# Shaping a nanobody against Pseudomonas baseplate assembly protein V

The target, baseplate assembly protein V from Pseudomonas (possibly one domain of it): MSYASAEHDRMLAGVVKDCYVVALDLTASPPMCRVSDGDWVSAWVRWHSVAAGKARHWRAPTLGEQGTLLSASGDVSQGTFIPGLYGNAGAQPDNRDHVEVWRFDDGGSLIYD

The starting binder, a nanobody (VHH): QVQLVESGGGLVQAGGSLRLSCAVSGRTDGIDAVGWFRQAPGKEREFVATIGWRNGYALYADSVKGRFTISRDTAKNMVFLQMNSLKIEDTALYYCAVNLSTGSVRIKDPSTYDYWGQGTQVTVSS

Predicted structure:
Amino acid sequence: MSYASAEHDRMLAGVVKDCYVVALDLTASPPMCRVSDGDWVSAWVRWHSVAAGKARHWRAPTLGEQGTLLSASGDVSQGTFIPGLYGNAGAQPDNRDHVEVWRFDDGGSLIYD
Amino acid sequence: QVQLVESGGGLVQAGGSLRLSCAVSGRTDGIDAVGWFRQAPGKEREFVATIGWRNGYALYADSVKGRFTISRDTAKNMVFLQMNSLKIEDTALYYCAVNLSTGSVRIKDPSTYDYWGQGTQVTVSS
């Protein structure tokens, strides 16, 4: 394997990273978070919302929430975070294919069946 | 320039507790994180825990999770490592270190830390 090929493999491994939230700054504009894979901690990065155009959606990620960091050219300091990846820290709220469910921390939910 | 002074080391029986302190002084405006590392004789320096200087995030080595707690007192520029349920394998020279990174960082890698203290010895006896 050549040096150039090894460098390309390294950059590709950094383009998409599974991670979890370790810090939030909800007062920043735009709002920011830091994420980690347990060995590495990101710079402050923005996160993706369901909507950020004329319609707006607000639901901040929470500490420990899993998601995916996307970074152009493998430079995670310039990435953006997609929250909401199911895992052991946040299991799916339902397993039926005909429902829409939004479950909140206090036990409340919105369900369309 | 940042100066770091560790204290609180000593001899303790297995199962006991110690609290290490790291006093941080000098130009602290560029600090991103403060970490604790340890080195046993004949071994490489090993990550223990780190805390974000301004935001308080904490990460731990797997070997110390649930037993050690890192914290900070921002008014006094102090970082603490509370070590509970100590084991013989925790015996080491403990260093605090400062990371000045302005971006993403491999926080467990000692080479990413810019300034280091002299260390404080922790010895755990049976």

The site spans target strand residues Tyr20 to Asp25, Arg34, Ser36 and Gly64, a loop from Gly38 to Trp44, and loop residues Leu63 and Val76. Numbering runs sequentially along each chain and follows no antibody scheme.

All structures and outcomes are computed, not measured, with each effect drawn from a comparison of predicted interfaces. Each variant is made from the best design so far, called the parent, and judged against it.

## 1. Ala33 and Ser104

What happens when the binder takes Ala33 to Leu in CDR1 and Ser104 to Thr in CDR3?

Prediction: The modelled interface improves. The starting design has no reliable placement on the target, whereas this variant settles into one. Thr104 packs against target Ser42 and Val76 and hydrogen-bonds to the backbone of Ala43, while Leu33 makes no consistent contact. Threonine's extra methyl group may help the packing, but neither substitution is tested alone. Both are carried forward.

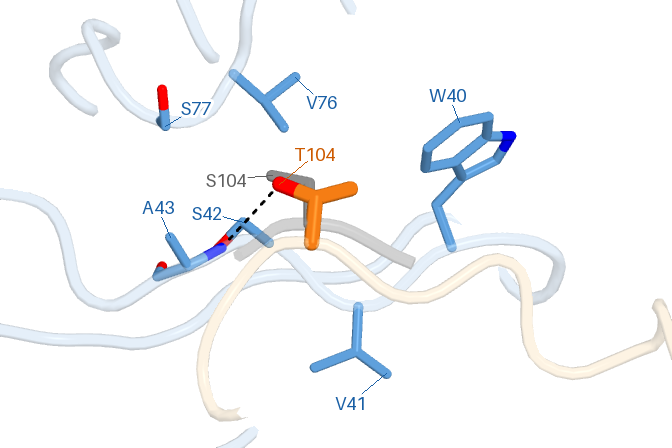
Ser104 to Thr, with the old side chain in gray, the new one in orange, and target residues including Ser42, Ala43 and Val76 in blue. The close-ups each come from a single predicted structure, whose polar contacts are dashed; the discussion ignores those that don't recur across predictions.

## 2. Thr102

Does Thr102 to Ser, which removes a methyl group from CDR3, make a difference?

Prediction: The predicted effect is about neutral. Either residue only grazes target Arg34, Ala43 and Trp44, so the methyl group appears to contribute little. The parent keeps Thr102.

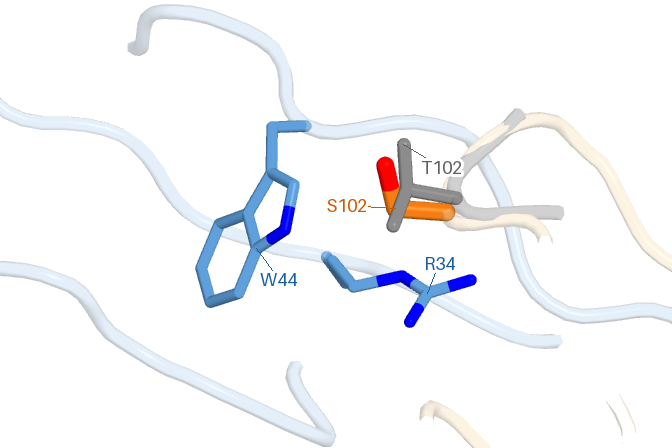
Thr102 to Ser beside target Arg34 and Trp44.

## 3. Tyr57 and Gly103

How does the binder respond to Tyr57 to Trp in CDR2 together with Gly103 to Pro in CDR3?

Prediction: The modelled interface deteriorates sharply. In the parent, Tyr57 rests on target Val22 and Val41, and the Gly103 backbone hydrogen-bonds to target Arg34. The variant cannot be placed with confidence. Proline restricts the backbone and tryptophan needs more room, so either could be responsible. Neither is kept.

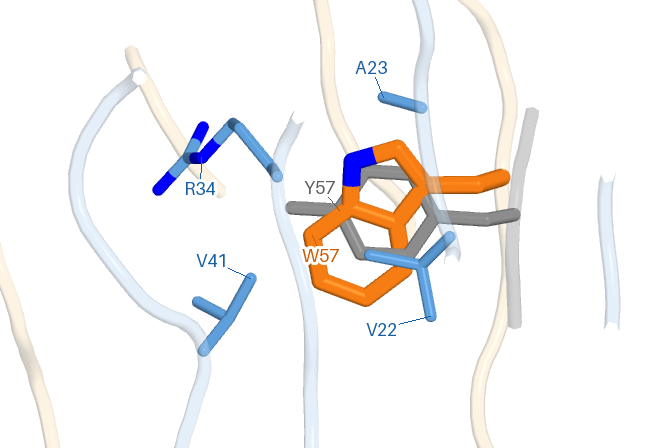
Tyr57 to Trp near target Val22, Ala23, Arg34 and Val41.

## 4. Ile107

What follows from Ile107 to Ser in CDR3?

Prediction: This substitution is predicted to impair binding severely. Ile107 forms a backbone-to-backbone hydrogen bond with target Asp39 and packs against Asp39 and Val41. With serine, no dependable pose emerges. Serine could make the same backbone bond, which suggests that the hydrophobic side chain is what holds this segment in place. Ile107 stays.

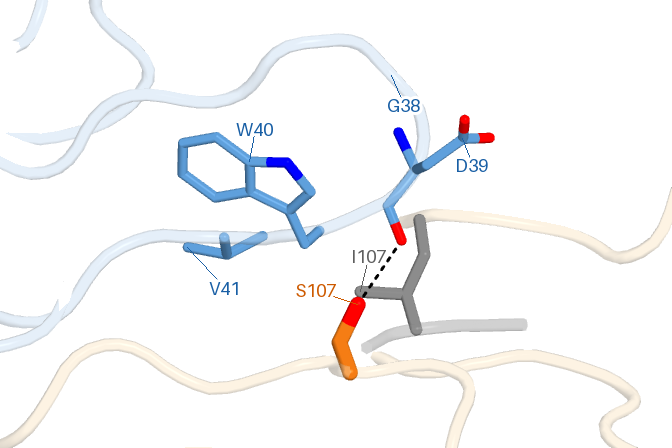
Ile107 to Ser alongside target Gly38, Asp39, Trp40 and Val41.

## 5. Leu59 and Val105

What if Leu59 to Asn in CDR2 is paired with Val105 to Ile in CDR3?

Prediction: The predicted effect is strongly negative. The parent's Leu59 only brushes target Tyr20, Ser36 and Val41, while Val105 pairs its backbone with that of target Val41. The variant's placement is uncertain. A longer side chain might disturb that pairing, or polar asparagine might suit its greasy neighbours poorly. The parent stands.

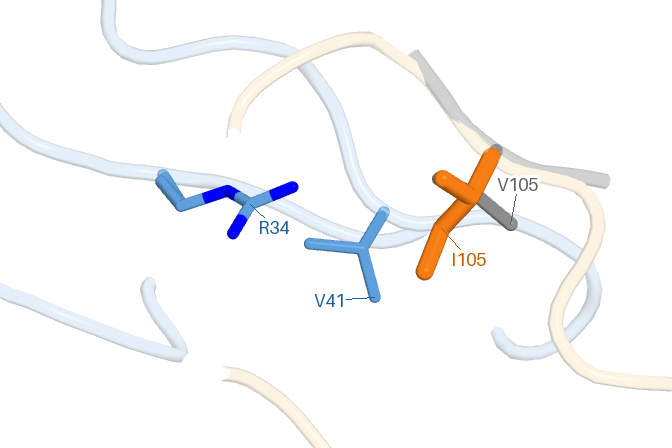
Val105 to Ile with target Arg34 and Val41.

## 6. Tyr57

How does Tyr57 to Asp, in CDR2, fare?

Prediction: The modelled interface deteriorates greatly. The tyrosine ring covers target Val22 and Val41, and with aspartate the binder has no settled position. A short, charged side chain is probably a poor partner for two valines, which offer nothing to replace the water around its charge. Tyr57 is retained.

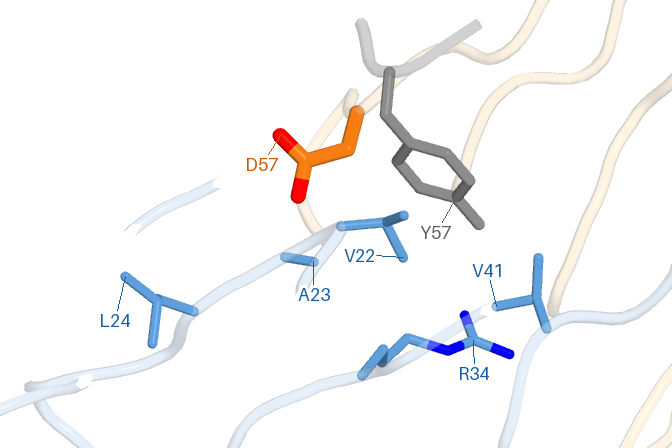
Tyr57 to Asp among target residues including Val22, Ala23 and Val41.

## 7. Val105

What does Val105 to Tyr do in CDR3?

Prediction: It is predicted to impair binding greatly. The parent's backbone hydrogen bond from Val105 to target Val41 gives way to an unresolved pose. Valine branches close to the backbone and favors an extended shape, so tyrosine may support the pairing less well or simply be too large. Val105 remains.

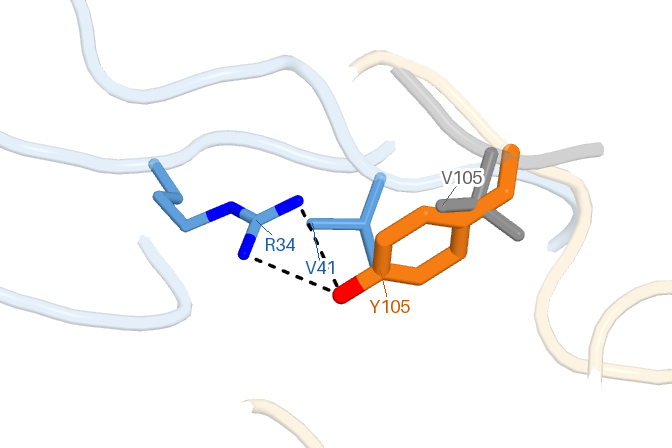
Val105 to Tyr next to target Arg34 and Val41.

## 8. Thr104

What comes of Thr104 to Phe, which exchanges a small polar side chain in CDR3 for an aromatic one?

Prediction: The predicted effect is positive. Thr104 packs against target Ser42 and Val76 and bonds to the Ala43 backbone, whereas Phe104 lies against target Trp40, Val76 and Ser77. Elsewhere, binder Tyr57 loses its packing on target Val41. Burying a ring against tryptophan and valine seems to outweigh both that loss and the missing hydrogen bond. This variant becomes the parent.

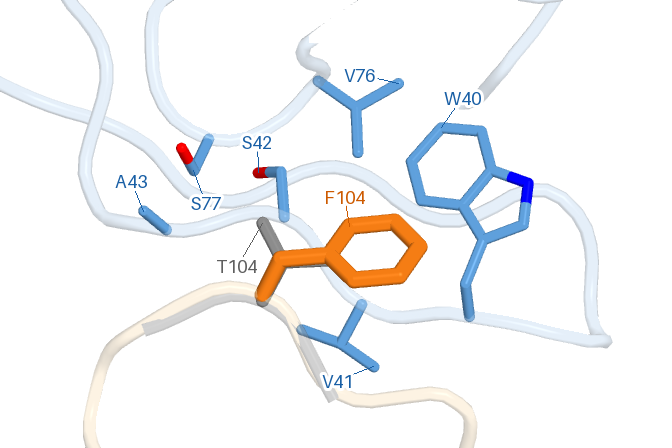
Thr104 to Phe with target residues including Trp40, Ser42, Val76 and Ser77.

## 9. Tyr57 and Gly103

Where does Tyr57 to Trp lead when combined with Gly103 to His?

Prediction: The modelled interface deteriorates severely. The parent's Tyr57 now sits on target Tyr20 and Val22, and Gly103 still bonds through its backbone to target Arg34. The variant finds no convincing placement. Histidine may crowd a spot that fits glycine, though its effect cannot be separated from tryptophan's. Both are dropped.

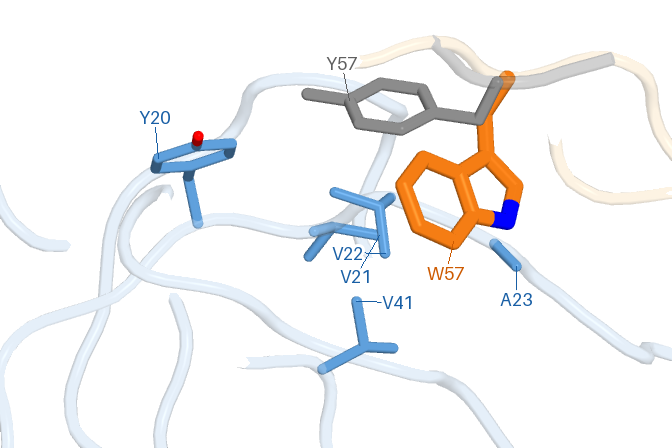
Tyr57 to Trp near target residues including Tyr20, Val22 and Val41.

## 10. Tyr57 and Gly103

What about Tyr57 to Trp with Gly103 to Glu?

Prediction: The predicted effect is negative. Trp57 packs against target Val22 and Val41 in place of Tyr20 and Val22. Glu103 loses glycine's hydrogen bond and only skims target Arg34, Val41, Ser42, Ala43 and Ser77, forming no salt bridge with the arginine. Since a pose survives with Trp57, position 103 probably contributes to its loss in the earlier pairs. The parent is unchanged.

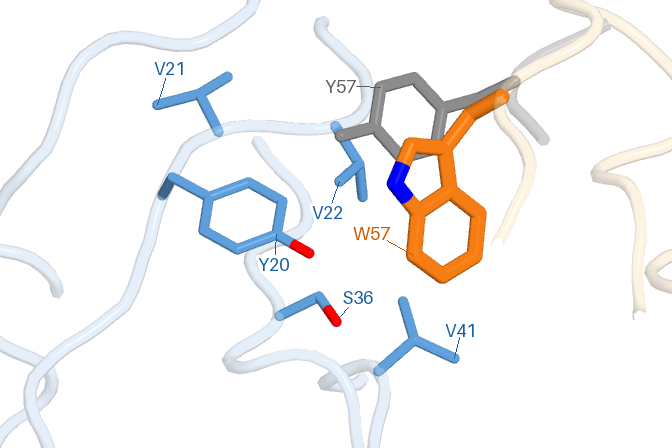
Tyr57 to Trp with target residues including Tyr20, Val22, Ser36 and Val41.

## 11. Thr102 and Phe104

How do Thr102 to Asp and Phe104 to Ser act together in CDR3?

Prediction: The pair is predicted to impair binding. Asp102 packs against target Trp44, which threonine only grazes. Ser104 hydrogen-bonds to the target's Val41 backbone and contacts Ser42 and Ser77, but the ring's packing on Trp40 and Val76 is gone. As variant 8 suggests, hydrophobic burial may matter more here than a hydrogen bond, although Asp102 could share the blame. Neither is adopted.

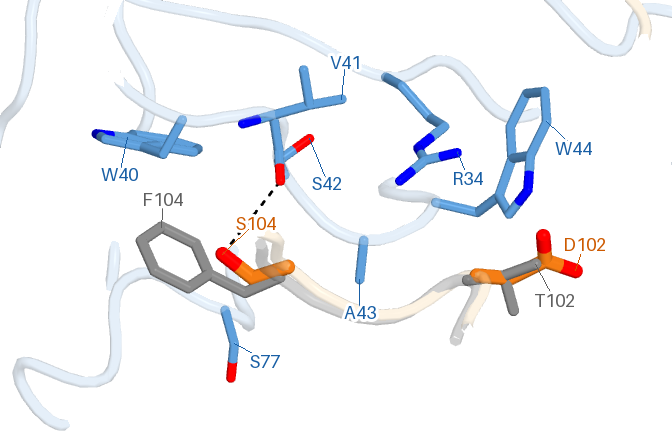
Phe104 to Ser and Thr102 to Asp beside target residues including Trp40, Val41, Ser42 and Trp44.

## 12. Gly103 and Val105

What results when Gly103 to Met and Val105 to Gly move the glycine along CDR3?

Prediction: The predicted effect is heavily negative. These binder positions supply backbone hydrogen bonds to target Arg34 and Val41, respectively, and the variant has no trustworthy pose. Added bulk at one and added flexibility at the other could each unsettle the loop. The parent carries on.

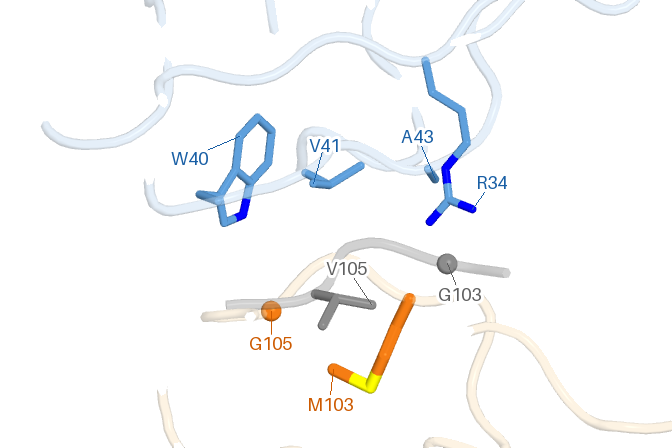
Gly103 to Met and Val105 to Gly with target Arg34, Trp40, Val41 and Ala43.

## 13. Thr102 and Gly103

How does CDR3 take Thr102 to Gln alongside Gly103 to Ile?

Prediction: The modelled interface deteriorates steeply. Gln102 keeps faint contact with target Arg34 and Ala43 but not Trp44. Ile103 loses the backbone bond to target Arg34 and only brushes that residue, Val41, Ser42 and Ala43. A branched side chain may prevent a backbone shape open to glycine, but the pair leaves this unproven. Both are set aside.

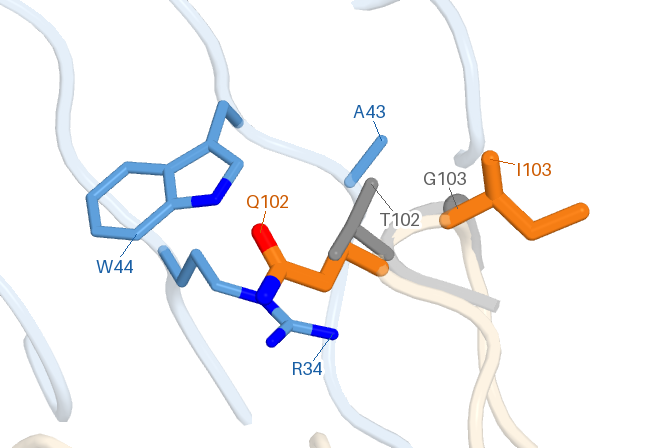
Gly103 to Ile and Thr102 to Gln near target Arg34, Ala43 and Trp44.

## 14. Asp32

What is the effect of Asp32 to Trp in CDR1?

Prediction: This change is predicted to impair binding. Asp32 forms a salt bridge with target Arg34. Trp32 instead leans on target Trp44, and binder Ile107 gains packing against target Gly38. The new contacts apparently fail to repay the lost charge pair, and Asp32 stays.

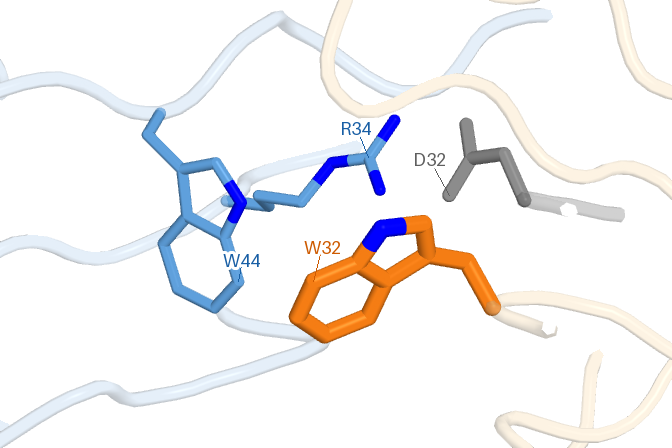
Asp32 to Trp beside target Arg34 and Trp44.

## 15. Gly52 and Thr102

What happens with Gly52 to Leu in CDR2 and Thr102 to Gln in CDR3?

Prediction: The modelled interface improves greatly. Gly52 has no consistent contact, whereas Leu52 lightly touches target Val22, Ala23, Arg34 and Val41. Gln102 replaces threonine's glancing contacts with a hydrogen bond to target Trp44. Binder Arg54 also gains a salt bridge with target Asp25 and packs against Trp44.

Leucine may fill a gap and reposition CDR2, while glutamine's length may let its amide reach a partner. Gln102 makes no such bond in variant 13, so its role seems to depend on its surroundings, and neither substitution earns sole credit. Both enter the parent.

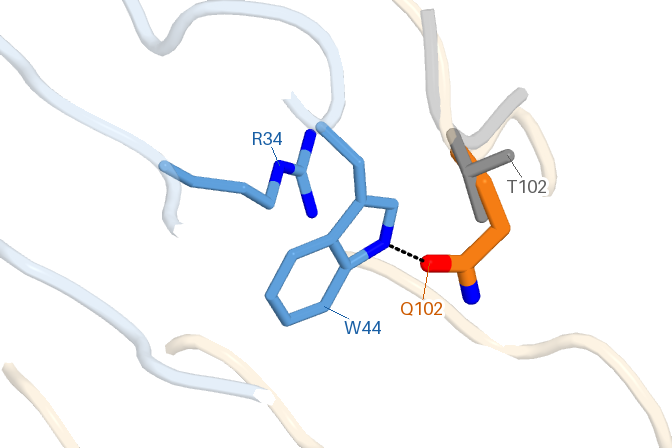
Thr102 to Gln with target Arg34 and Trp44.

## 16. Asn55 and Ile107

How does the binder fare with Asn55 to Val in CDR2 and Ile107 to Glu in CDR3?

Prediction: The predicted effect is sharply negative. In the parent, Asn55 hydrogen-bonds to the target's Val22 backbone, while Ile107 pairs backbones with target Asp39 and packs against Asp39, Trp40 and Val41. The variant cannot be reliably positioned. Valine's side chain cannot hydrogen-bond, and glutamate would bring a negative charge close to Asp39, so both are plausible causes. The parent is kept.

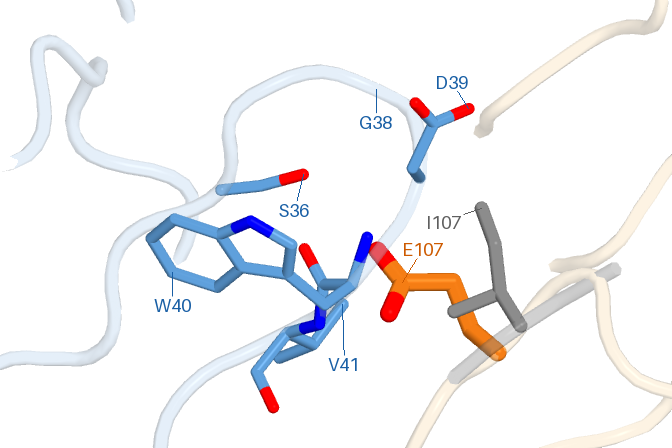
Ile107 to Glu, with the variant laid onto the parent's pose, near target residues including Asp39, Trp40 and Val41.

## The resulting design and its lessons

The best design is variant 15, whose modelled interface improves greatly on the start. It carries Ala33 to Leu, Gly52 to Leu, Thr102 to Gln and Ser104 to Phe.

Its sequence: QVQLVESGGGLVQAGGSLRLSCAVSGRTDGIDLVGWFRQAPGKEREFVATILWRNGYALYADSVKGRFTISRDTAKNMVFLQMNSLKIEDTALYYCAVNLSQGFVRIKDPSTYDYWGQGTQVTVSS

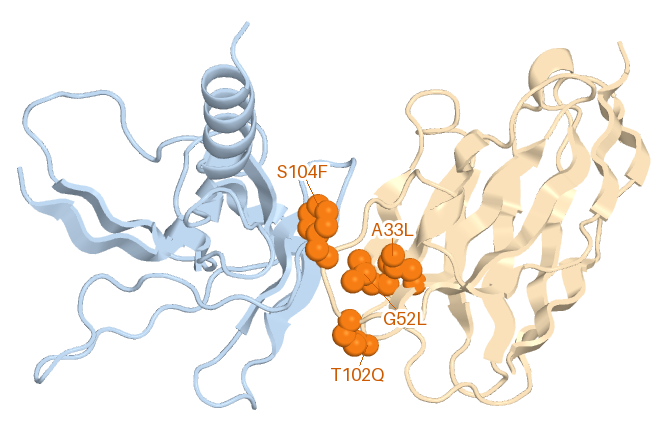
The whole final complex, with the target in pale blue, the binder in pale orange, and side chains that differ from the start as orange spheres.

The predictions favor a CDR3 that pairs its backbone with target Asp39 and Val41 and supports that pairing with hydrophobic side chains. In the binder, this means compact valine at 105, isoleucine at 107, and an aromatic ring at 104 against target Trp40 and Val76. They also favor glycine at 103, whose backbone bonds to target Arg34. Every variant replacing it fares worse, although each carries a second substitution.

Around this core, the models favor binder Asp32 opposite target Arg34, and Tyr57 on the target's Tyr20, Val22 and Leu63 patch. Leu52 and Gln102 are favored as a pair, with which binder Arg54 engages target Asp25 and Trp44. Binder Asn55 bonds to the target's Val22 backbone, Leu59 rests on target Tyr20, and Lys108 forms a salt bridge with target Asp39, but none of these three is tested alone.

The predictions argue against aspartate at binder position 57, a bulky ring at 105, a small polar residue at 107, and trading the salt bridge at 32 for aromatic packing.